The target was a bacterial mRNA interferase: MELNRGDIVIVNLYPKKGDEVGKIRPAVIISGNDENSILDTVILLPFSTDLLDDMFPYRLRIEKRDNLKENSDILINQIRTLSKTRIKEKIAKLSNEEYDLVIQALCKNFQ

The starting antibody Fv, numbered sequentially along each chain, was: VH: QVQLVQSGAEVKKPGSSVKVSCKASGYTSEYTSYSWVRQAPGQGLEWIGGINTYTLRRNYNAKFQGRVTITVDKSTTTAYMELSSLRSEDTAVYFCARRNFERFIIGMDVWGQGTTVTVSS VL: DIQMTQSPSSLSASVGDRVTITCKASQSIRNYLAWYQQKPGKAPKFLIYAASNLASGVPDRFSGSGSGTDFTLTISSLQPEDFATYFCQQLPRSPRTFGQGTKLEIK

Folding the sequences together gives this model.
Amino acid sequence: MELNRGDIVIVNLYPKKGDEVGKIRPAVIISGNDENSILDTVILLPFSTDLLDDMFPYRLRIEKRDNLKENSDILINQIRTLSKTRIKEKIAKLSNEEYDLVIQALCKNFQ
Amino acid sequence: QVQLVQSGAEVKKPGSSVKVSCKASGYTSEYTSYSWVRQAPGQGLEWIGGINTYTLRRNYNAKFQGRVTITVDKSTTTAYMELSSLRSEDTAVYFCARRNFERFIIGMDVWGQGTTVTVSS
Amino acid sequence: DIQMTQSPSSLSASVGDRVTITCKASQSIRNYLAWYQQKPGKAPKFLIYAASNLASGVPDRFSGSGSGTDFTLTISSLQPEDFATYFCQQLPRSPRTFGQGTKLEIK
Repeated sequence: MELNRGDIVIVNLYPKKGDEVGKIRPAVIISGNDENSILDTVILLPFSTDLLDDMFPYRLRIEKRDNLKENSDILINQIRTLSKTRIKEKIAKLSNEEYDLVIQALCKNFQ
Repeated sequence: QVQLVQSGAEVKKPGSSVKVSCKASGYTSEYTSYSWVRQAPGQGLEWIGGINTYTLRRNYNAKFQGRVTITVDKSTTTAYMELSSLRSEDTAVYFCARRNFERFIIGMDVWGQGTTVTVSS
Repeated sequence: DIQMTQSPSSLSASVGDRVTITCKASQSIRNYLAWYQQKPGKAPKFLIYAASNLASGVPDRFSGSGSGTDFTLTISSLQPEDFATYFCQQLPRSPRTFGQGTKLEIK
């Protein structure tokens, strides 16, 4: 399965560790395409359907699209590195503008 | 330190519109959100809506949807709230407030002085 | 809409008293609750964020607690400058609702 930055995928987050988000849920790939093609892992951010308004830069609201069936928040502070074997399918994609917002927020949150 | 300075009091007739300004001075984060809150005489606080200055996404209380427009002018660091089709029930003090995003401080940490809007015939 | 219910609606107390004000959300808001103090003719003043954290410059006689649906503001030793109306506010669910207020009067 070819995985590109900004792809929204279904990912297996089991088993849950501590207060981390778990279960099978949507996530967005944020790692670069060169890394995605070469490495056994990807870097991603999980989604939540427990919506919290105006939480940027900690969350970005993504409206339902394609096979993403529910409005969701990207949990920008829940960064994960996962094996590609945990990725079940591609279901949607961020726009370039949405991807840029996510990366800018992620970088700001480490400053 | 950031300060929010609002435009002066207004007296309006029913059916007209009012536009209140809120100028920020001092340092603000580029991720700042502004909110508008009103308080009718002797009553509590009512959230009208807000705008995130980075994403330009707006969020309105459904009670005001269709009558309110919230905007920001980044070049002057000024937020605006326009309320149309005014009624006597819209008589209130209108506050602007800044939402702080620094290190999960989630709340309206800086408030303008308030703008009294009186709607009477 | 998330309804925020404060108790009591009004309260009389003496200087030095311990005062407790409660705020209940109609559904879970985690710890996304703020408290504000408002004196007559003035804008609200930010007191507490995330249920329990004091805003800058707020005296340590103020404290907050709670999570989920039940929250408490406590003033450990009431001072003359603390008579005001206190509001809770849920953030960040739309619409961002306030409690109806608790008016604290000095006996």

All structures and binding outcomes here were predicted by computer, not measured.

The first variant combined F to W at VH position 104 with R to T at VL position 30. VH F104 had rested against target Y58, while VL R30 had formed a salt bridge with target D50, close to the like-charged target R59. The pair seemed not to matter for predicted binding, so the start remained the running best. VH W104 kept the packing and added a backbone hydrogen bond to target Y58, and VL T30 made no lasting contact. Either both changes were minor or they offset each other.

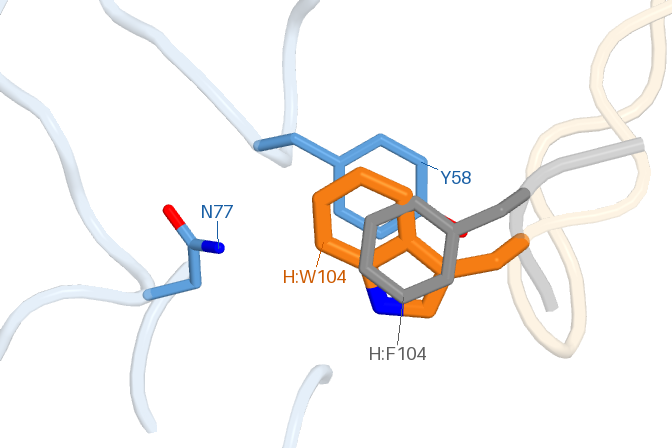
F to W at VH 104 near target Y58 and N77, with the old side chain gray, the new one orange and target residues blue. Here and below, any dashes link polar atoms that lie close in one sampled model; some don't hold up in repeat predictions, and the text doesn't count them.

Next came R to H at VH position 103, where the arginine had only grazed target Y58. Modelled binding was unaffected, and the substitution was not kept. The histidine had no steady partner on the target, suggesting that this side chain contributed little.

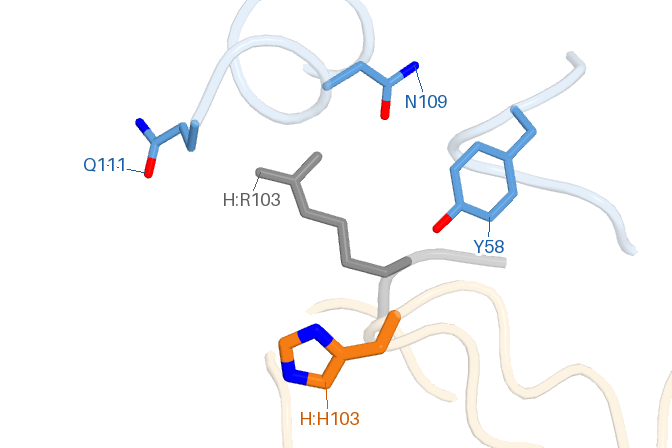
R to H at VH 103, with target Y58, N109 and Q111.

The third variant made two VL substitutions, S to T at position 94 and R to F at position 96. The serine's backbone had hydrogen-bonded to target D53, and the arginine had formed a salt bridge with target D54. This variant outperformed the running best in the prediction, and both substitutions were carried forward. VL T94 kept the backbone bond and added another hydrogen bond and packing with target D53, against which VL F96 also settled. A closer fit around that aspartate may have outweighed the lost salt bridge, though neither substitution was tested alone.

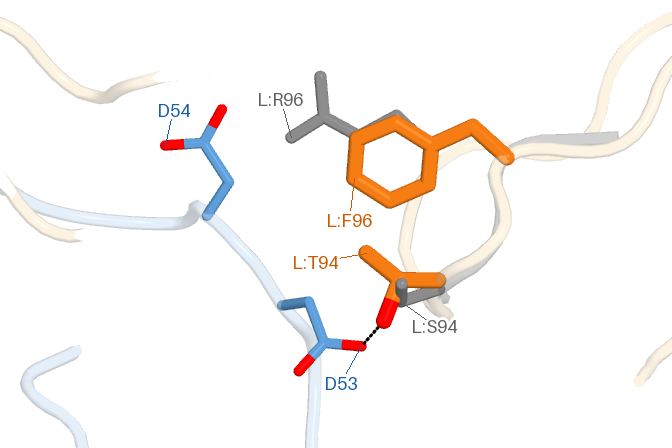
S to T at VL 94 and R to F at VL 96, with target D53 and D54.

Y to W at VH position 54 was then paired with R to Q at VL position 30. The tyrosine had touched target F56 and L101 and hydrogen-bonded to target Q104, and the arginine had paired with target D50. Predicted binding was flat, so neither was retained. VH W54 lay against target F56, P57 and K108, while VL Q30 only brushed target D50. The larger ring apparently exchanged one set of contacts for a comparable one.

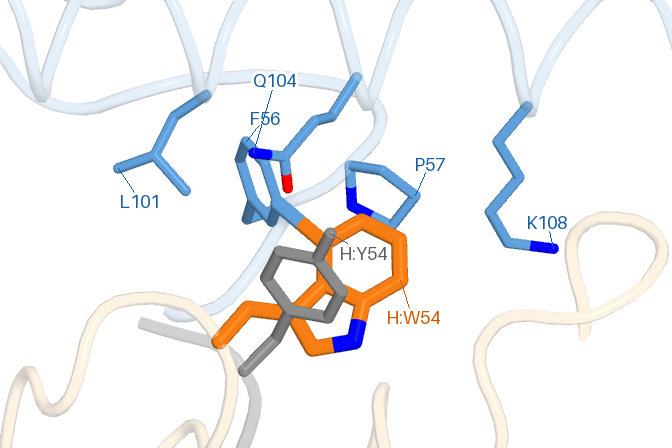
Y to W at VH 54, with target F56, P57, L101, Q104 and K108.

R to K at VH position 57 replaced an arginine that lay against target R61, despite their like charges, and formed a salt bridge with target E63. The change did not alter the expected affinity, and the arginine stayed. The lysine held no steady contact, so losing an attraction may have been balanced by relieving a repulsion.

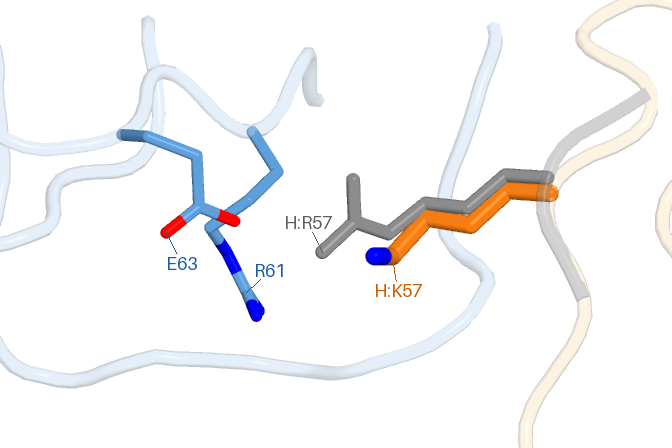
R to K at VH 57, with target R61 and E63.

The next variant carried R to K at VL position 30 and F to Y at VL position 96. The old residues had supplied a salt bridge to target D50 and packing against target D53, respectively. Together the substitutions seemed to hurt modelled binding, and they were dropped. VL K30 preserved the salt bridge, and VL Y96 hydrogen-bonded to the backbone of target D53, while VH R57 lost its pairing with target E63. The added hydroxyl was a plausible cause, but this pair could not establish that.

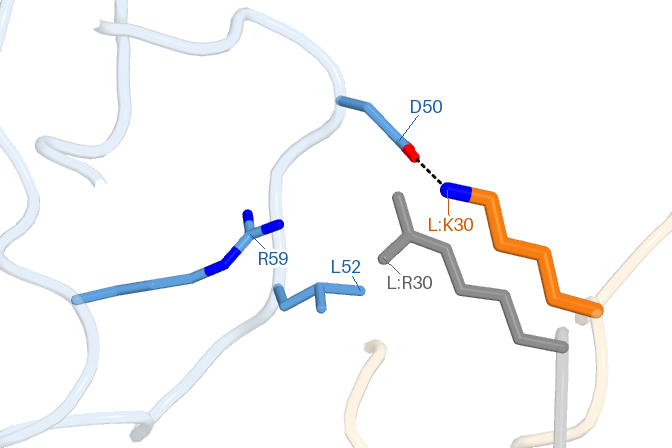
R to K at VL 30, with target D50, L52 and R59.

Two VH substitutions followed, N to Q at position 52 and F to L at position 101. The asparagine had hydrogen-bonded to target D54. The phenylalanine had contacted target D54, P57 and Y58, with a backbone hydrogen bond to the last. Computed binding was worse, leaving the running best unchanged. VH Q52 still bonded to target D54, and VH L101 kept the backbone bond while packing against target M55 and Y58. The longer amide may have fitted less comfortably, or the lost ring may have mattered.

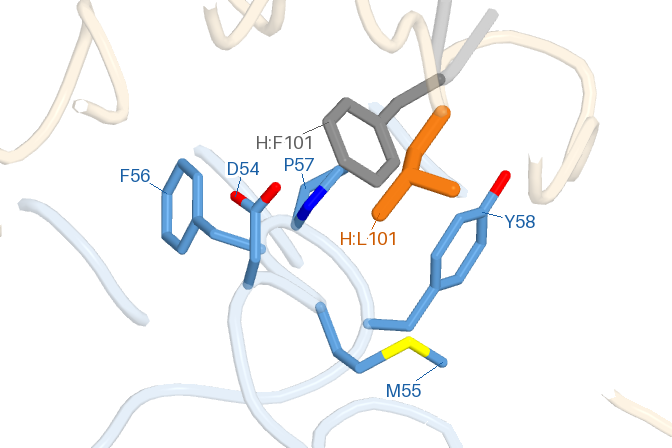
F to L at VH 101, with target D54, M55, F56, P57 and Y58.

F to Y at VL position 96 was then tried alone, replacing the ring that sat against target D53. It was predicted to underperform the running best and was discarded. This time the tyrosine scarcely reached target D53 and D54, and the salt bridge from VH R57 to target E63 disappeared again. Both tyrosine variants had now fared worse, suggesting that this spot accommodated a plain phenyl ring better than one with a hydroxyl needing room and a partner.

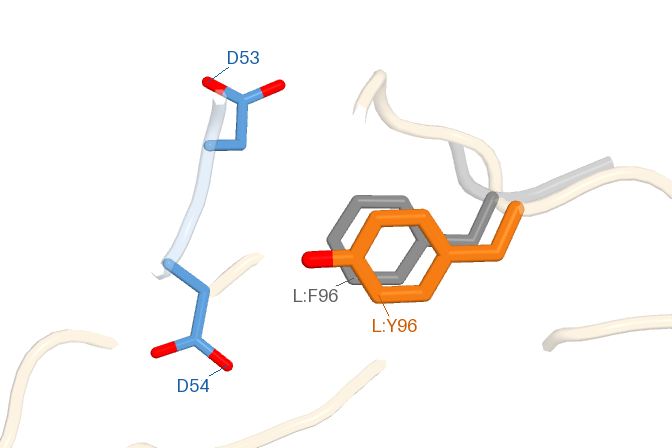
F to Y at VL 96, with target D53 and D54.

Another variant joined N to I at VH position 52 with R to I at VL position 93. The asparagine had hydrogen-bonded to target D54, while the arginine had paired with target D50 and bonded to the backbone of target L51. Predicted binding was sharply down, and the pair was rejected. VH I52 pressed against target D54, and VL I93 only skimmed target L51 and D53. Isoleucine side chains cannot form hydrogen bonds, so removing polar partners from two carboxylates probably explained the large drop, with each site's share unknown.

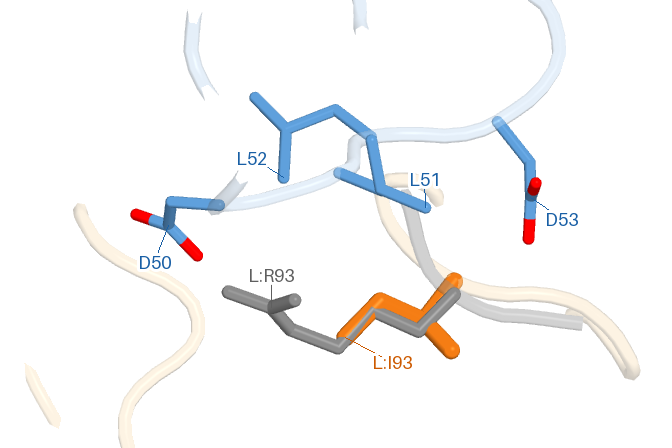
R to I at VL 93, with target D50, L51, L52 and D53.

S to I at VH position 33 replaced another hydrogen-bond partner of target D54. The change decreased the predicted affinity, so the serine stayed. The isoleucine packed against the aspartate, and VH N52 also lost its bond to it, although VH N59 gained one. A bulky, nonpolar side chain likely disturbed the polar network around this charge.

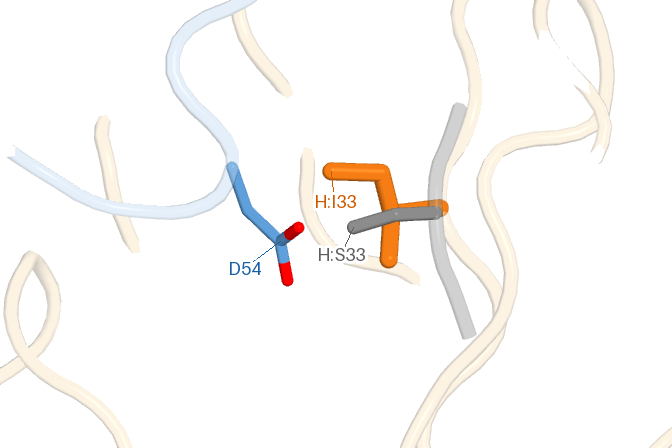
S to I at VH 33, with target D54.

F to H at VH position 101 came together with Y to D at VL position 32. The phenylalanine had lain against target D54, P57 and Y58, and the tyrosine against target L52. The combination seemed to help computed binding and became the running best. VH H101 kept the packing with target D54 and P57 and the backbone bond to target Y58, adding a hydrogen bond to target D54 and a backbone bond to target K108. VL D32 had no stable contact, and VL R30 lost its salt bridge. A ring able to hydrogen-bond may have suited this partly polar site, but the credit belonged to the pair.

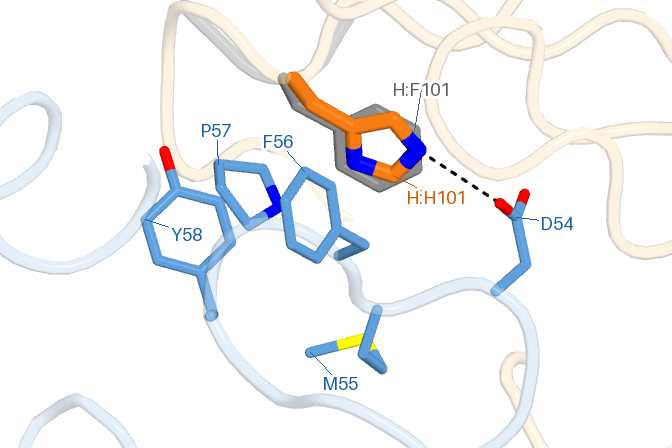
F to H at VH 101, with target D54, M55, F56, P57 and Y58.

Next were N to R at VH position 59 and R to M at VL position 93. The asparagine had touched target D53, and the arginine had paired with target D50 while resting on target L52. Binding was worse in the model, and neither was kept. VH R59 gained a salt bridge to target D53 but approached the positive target R61, and VH R57 lost its bridge to target E63. VL M93 made only glancing contacts. Both variants lacking VL R93 had lost ground, hinting that its charge mattered, although each carried a second substitution.

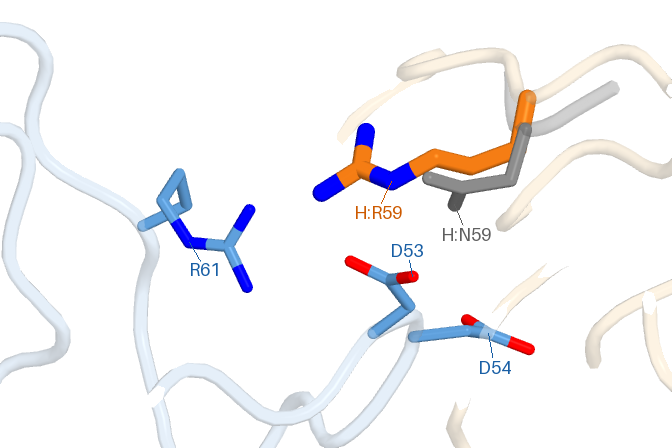
N to R at VH 59, with target D53, D54 and R61.

H to L at VH position 101 was then combined with F to L at VH position 104. The histidine had engaged target D54, P57, Y58 and K108, and the phenylalanine had covered target M55 and Y58. The variant roughly matched the running best in predicted binding and was not adopted. VH L101 retained only the backbone bond to target Y58, which VH L104 still touched and to which VH E102 gained a backbone bond. The contacts did not readily explain why the losses cost so little.

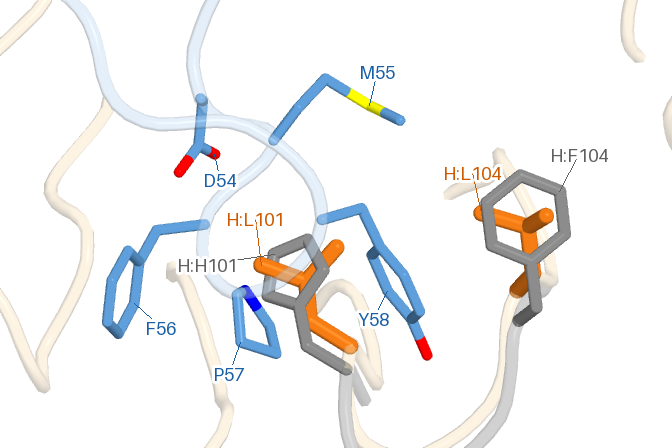
H to L at VH 101 and F to L at VH 104, with target D54 through Y58.

Y to V at VH position 54 replaced the ring that contacted target F56 and L101 and hydrogen-bonded to target Q104. Predicted binding was up, and the valine was carried forward. It touched only target F56, while VH Y31 took over hydrogen bonding to target Q104. Since tryptophan had brought no gain in its paired variant, a compact hydrophobic group was perhaps sufficient here and left room for the neighbouring loop to settle.

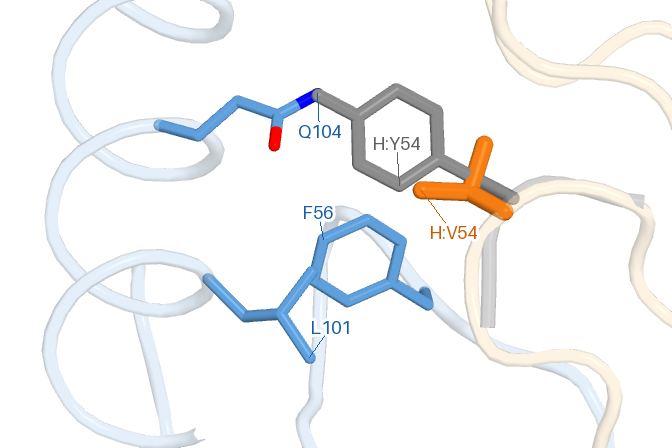
Y to V at VH 54, with target F56, L101 and Q104.

H to L at VH position 101 was also tried with T to H at VL position 94. VH H101 had packed against target D54 and P57, with backbone bonds to target Y58 and K108, and VL T94 had held target D53 through both backbone and side chain. The pair seemed to hurt predicted binding and was set aside. VH L101 kept only its backbone bond to target Y58. VL H94 packed against target D53 and kept the backbone bond but lacked the side-chain one. Because the same leucine substitution had been tolerated in another pair, losing the threonine hydroxyl was the likelier cause, though this was not isolated.

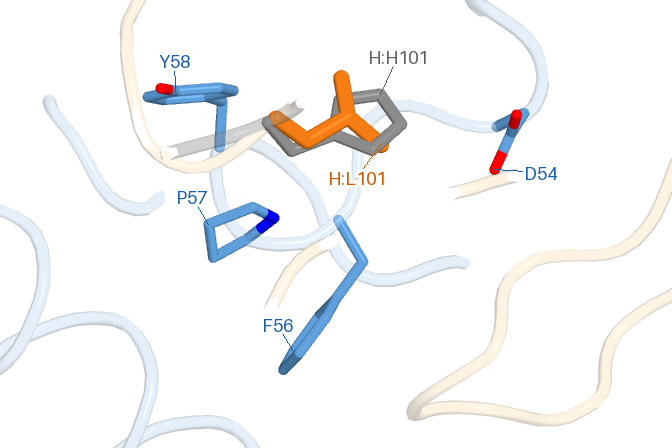
H to L at VH 101, with target D54, F56, P57 and Y58.

The overall best design carried VH V54 and H101 with VL D32, T94 and F96. It had a confidently modelled interface and was predicted to bind far better than the start: VH: QVQLVQSGAEVKKPGSSVKVSCKASGYTSEYTSYSWVRQAPGQGLEWIGGINTVTLRRNYNAKFQGRVTITVDKSTTTAYMELSSLRSEDTAVYFCARRNHERFIIGMDVWGQGTTVTVSS VL: DIQMTQSPSSLSASVGDRVTITCKASQSIRNDLAWYQQKPGKAPKFLIYAASNLASGVPDRFSGSGSGTDFTLTISSLQPEDFATYFCQQLPRTPFTFGQGTKLEIK

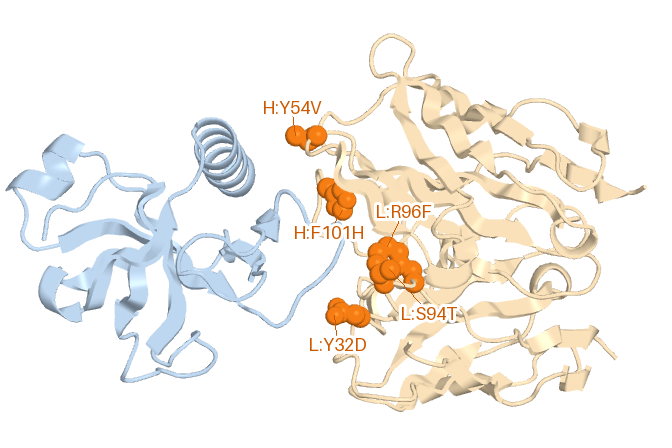
The final complex, with the target pale blue, the binder pale orange and side chains that differ from the start as orange spheres.

The predictions favored a binder built around the target loop from D50 to Y58. Target D54 was best served by compact hydrogen-bonding residues at VH 33 and 52, alongside a salt bridge from VH R99. Target D53 suited threonine at VL 94 together with phenylalanine at VL 96, and target D50 appeared to benefit from arginine at VL 93. The hydrophobic stretch from target M55 to Y58 was covered by VH Y31, T55, F104 and I106, with small, nonpolar valine preferred at VH 54. Histidine at VH 101 and aspartate at VL 32 were favored as a pair.

VH 57, VH 103 and VL 30 looked tolerant of change. The predictions argued against isoleucine in place of the polar partners of target D54 and against tyrosine at VL 96. On the less certain evidence of paired substitutions, they also discouraged giving up VL R93 or VL T94.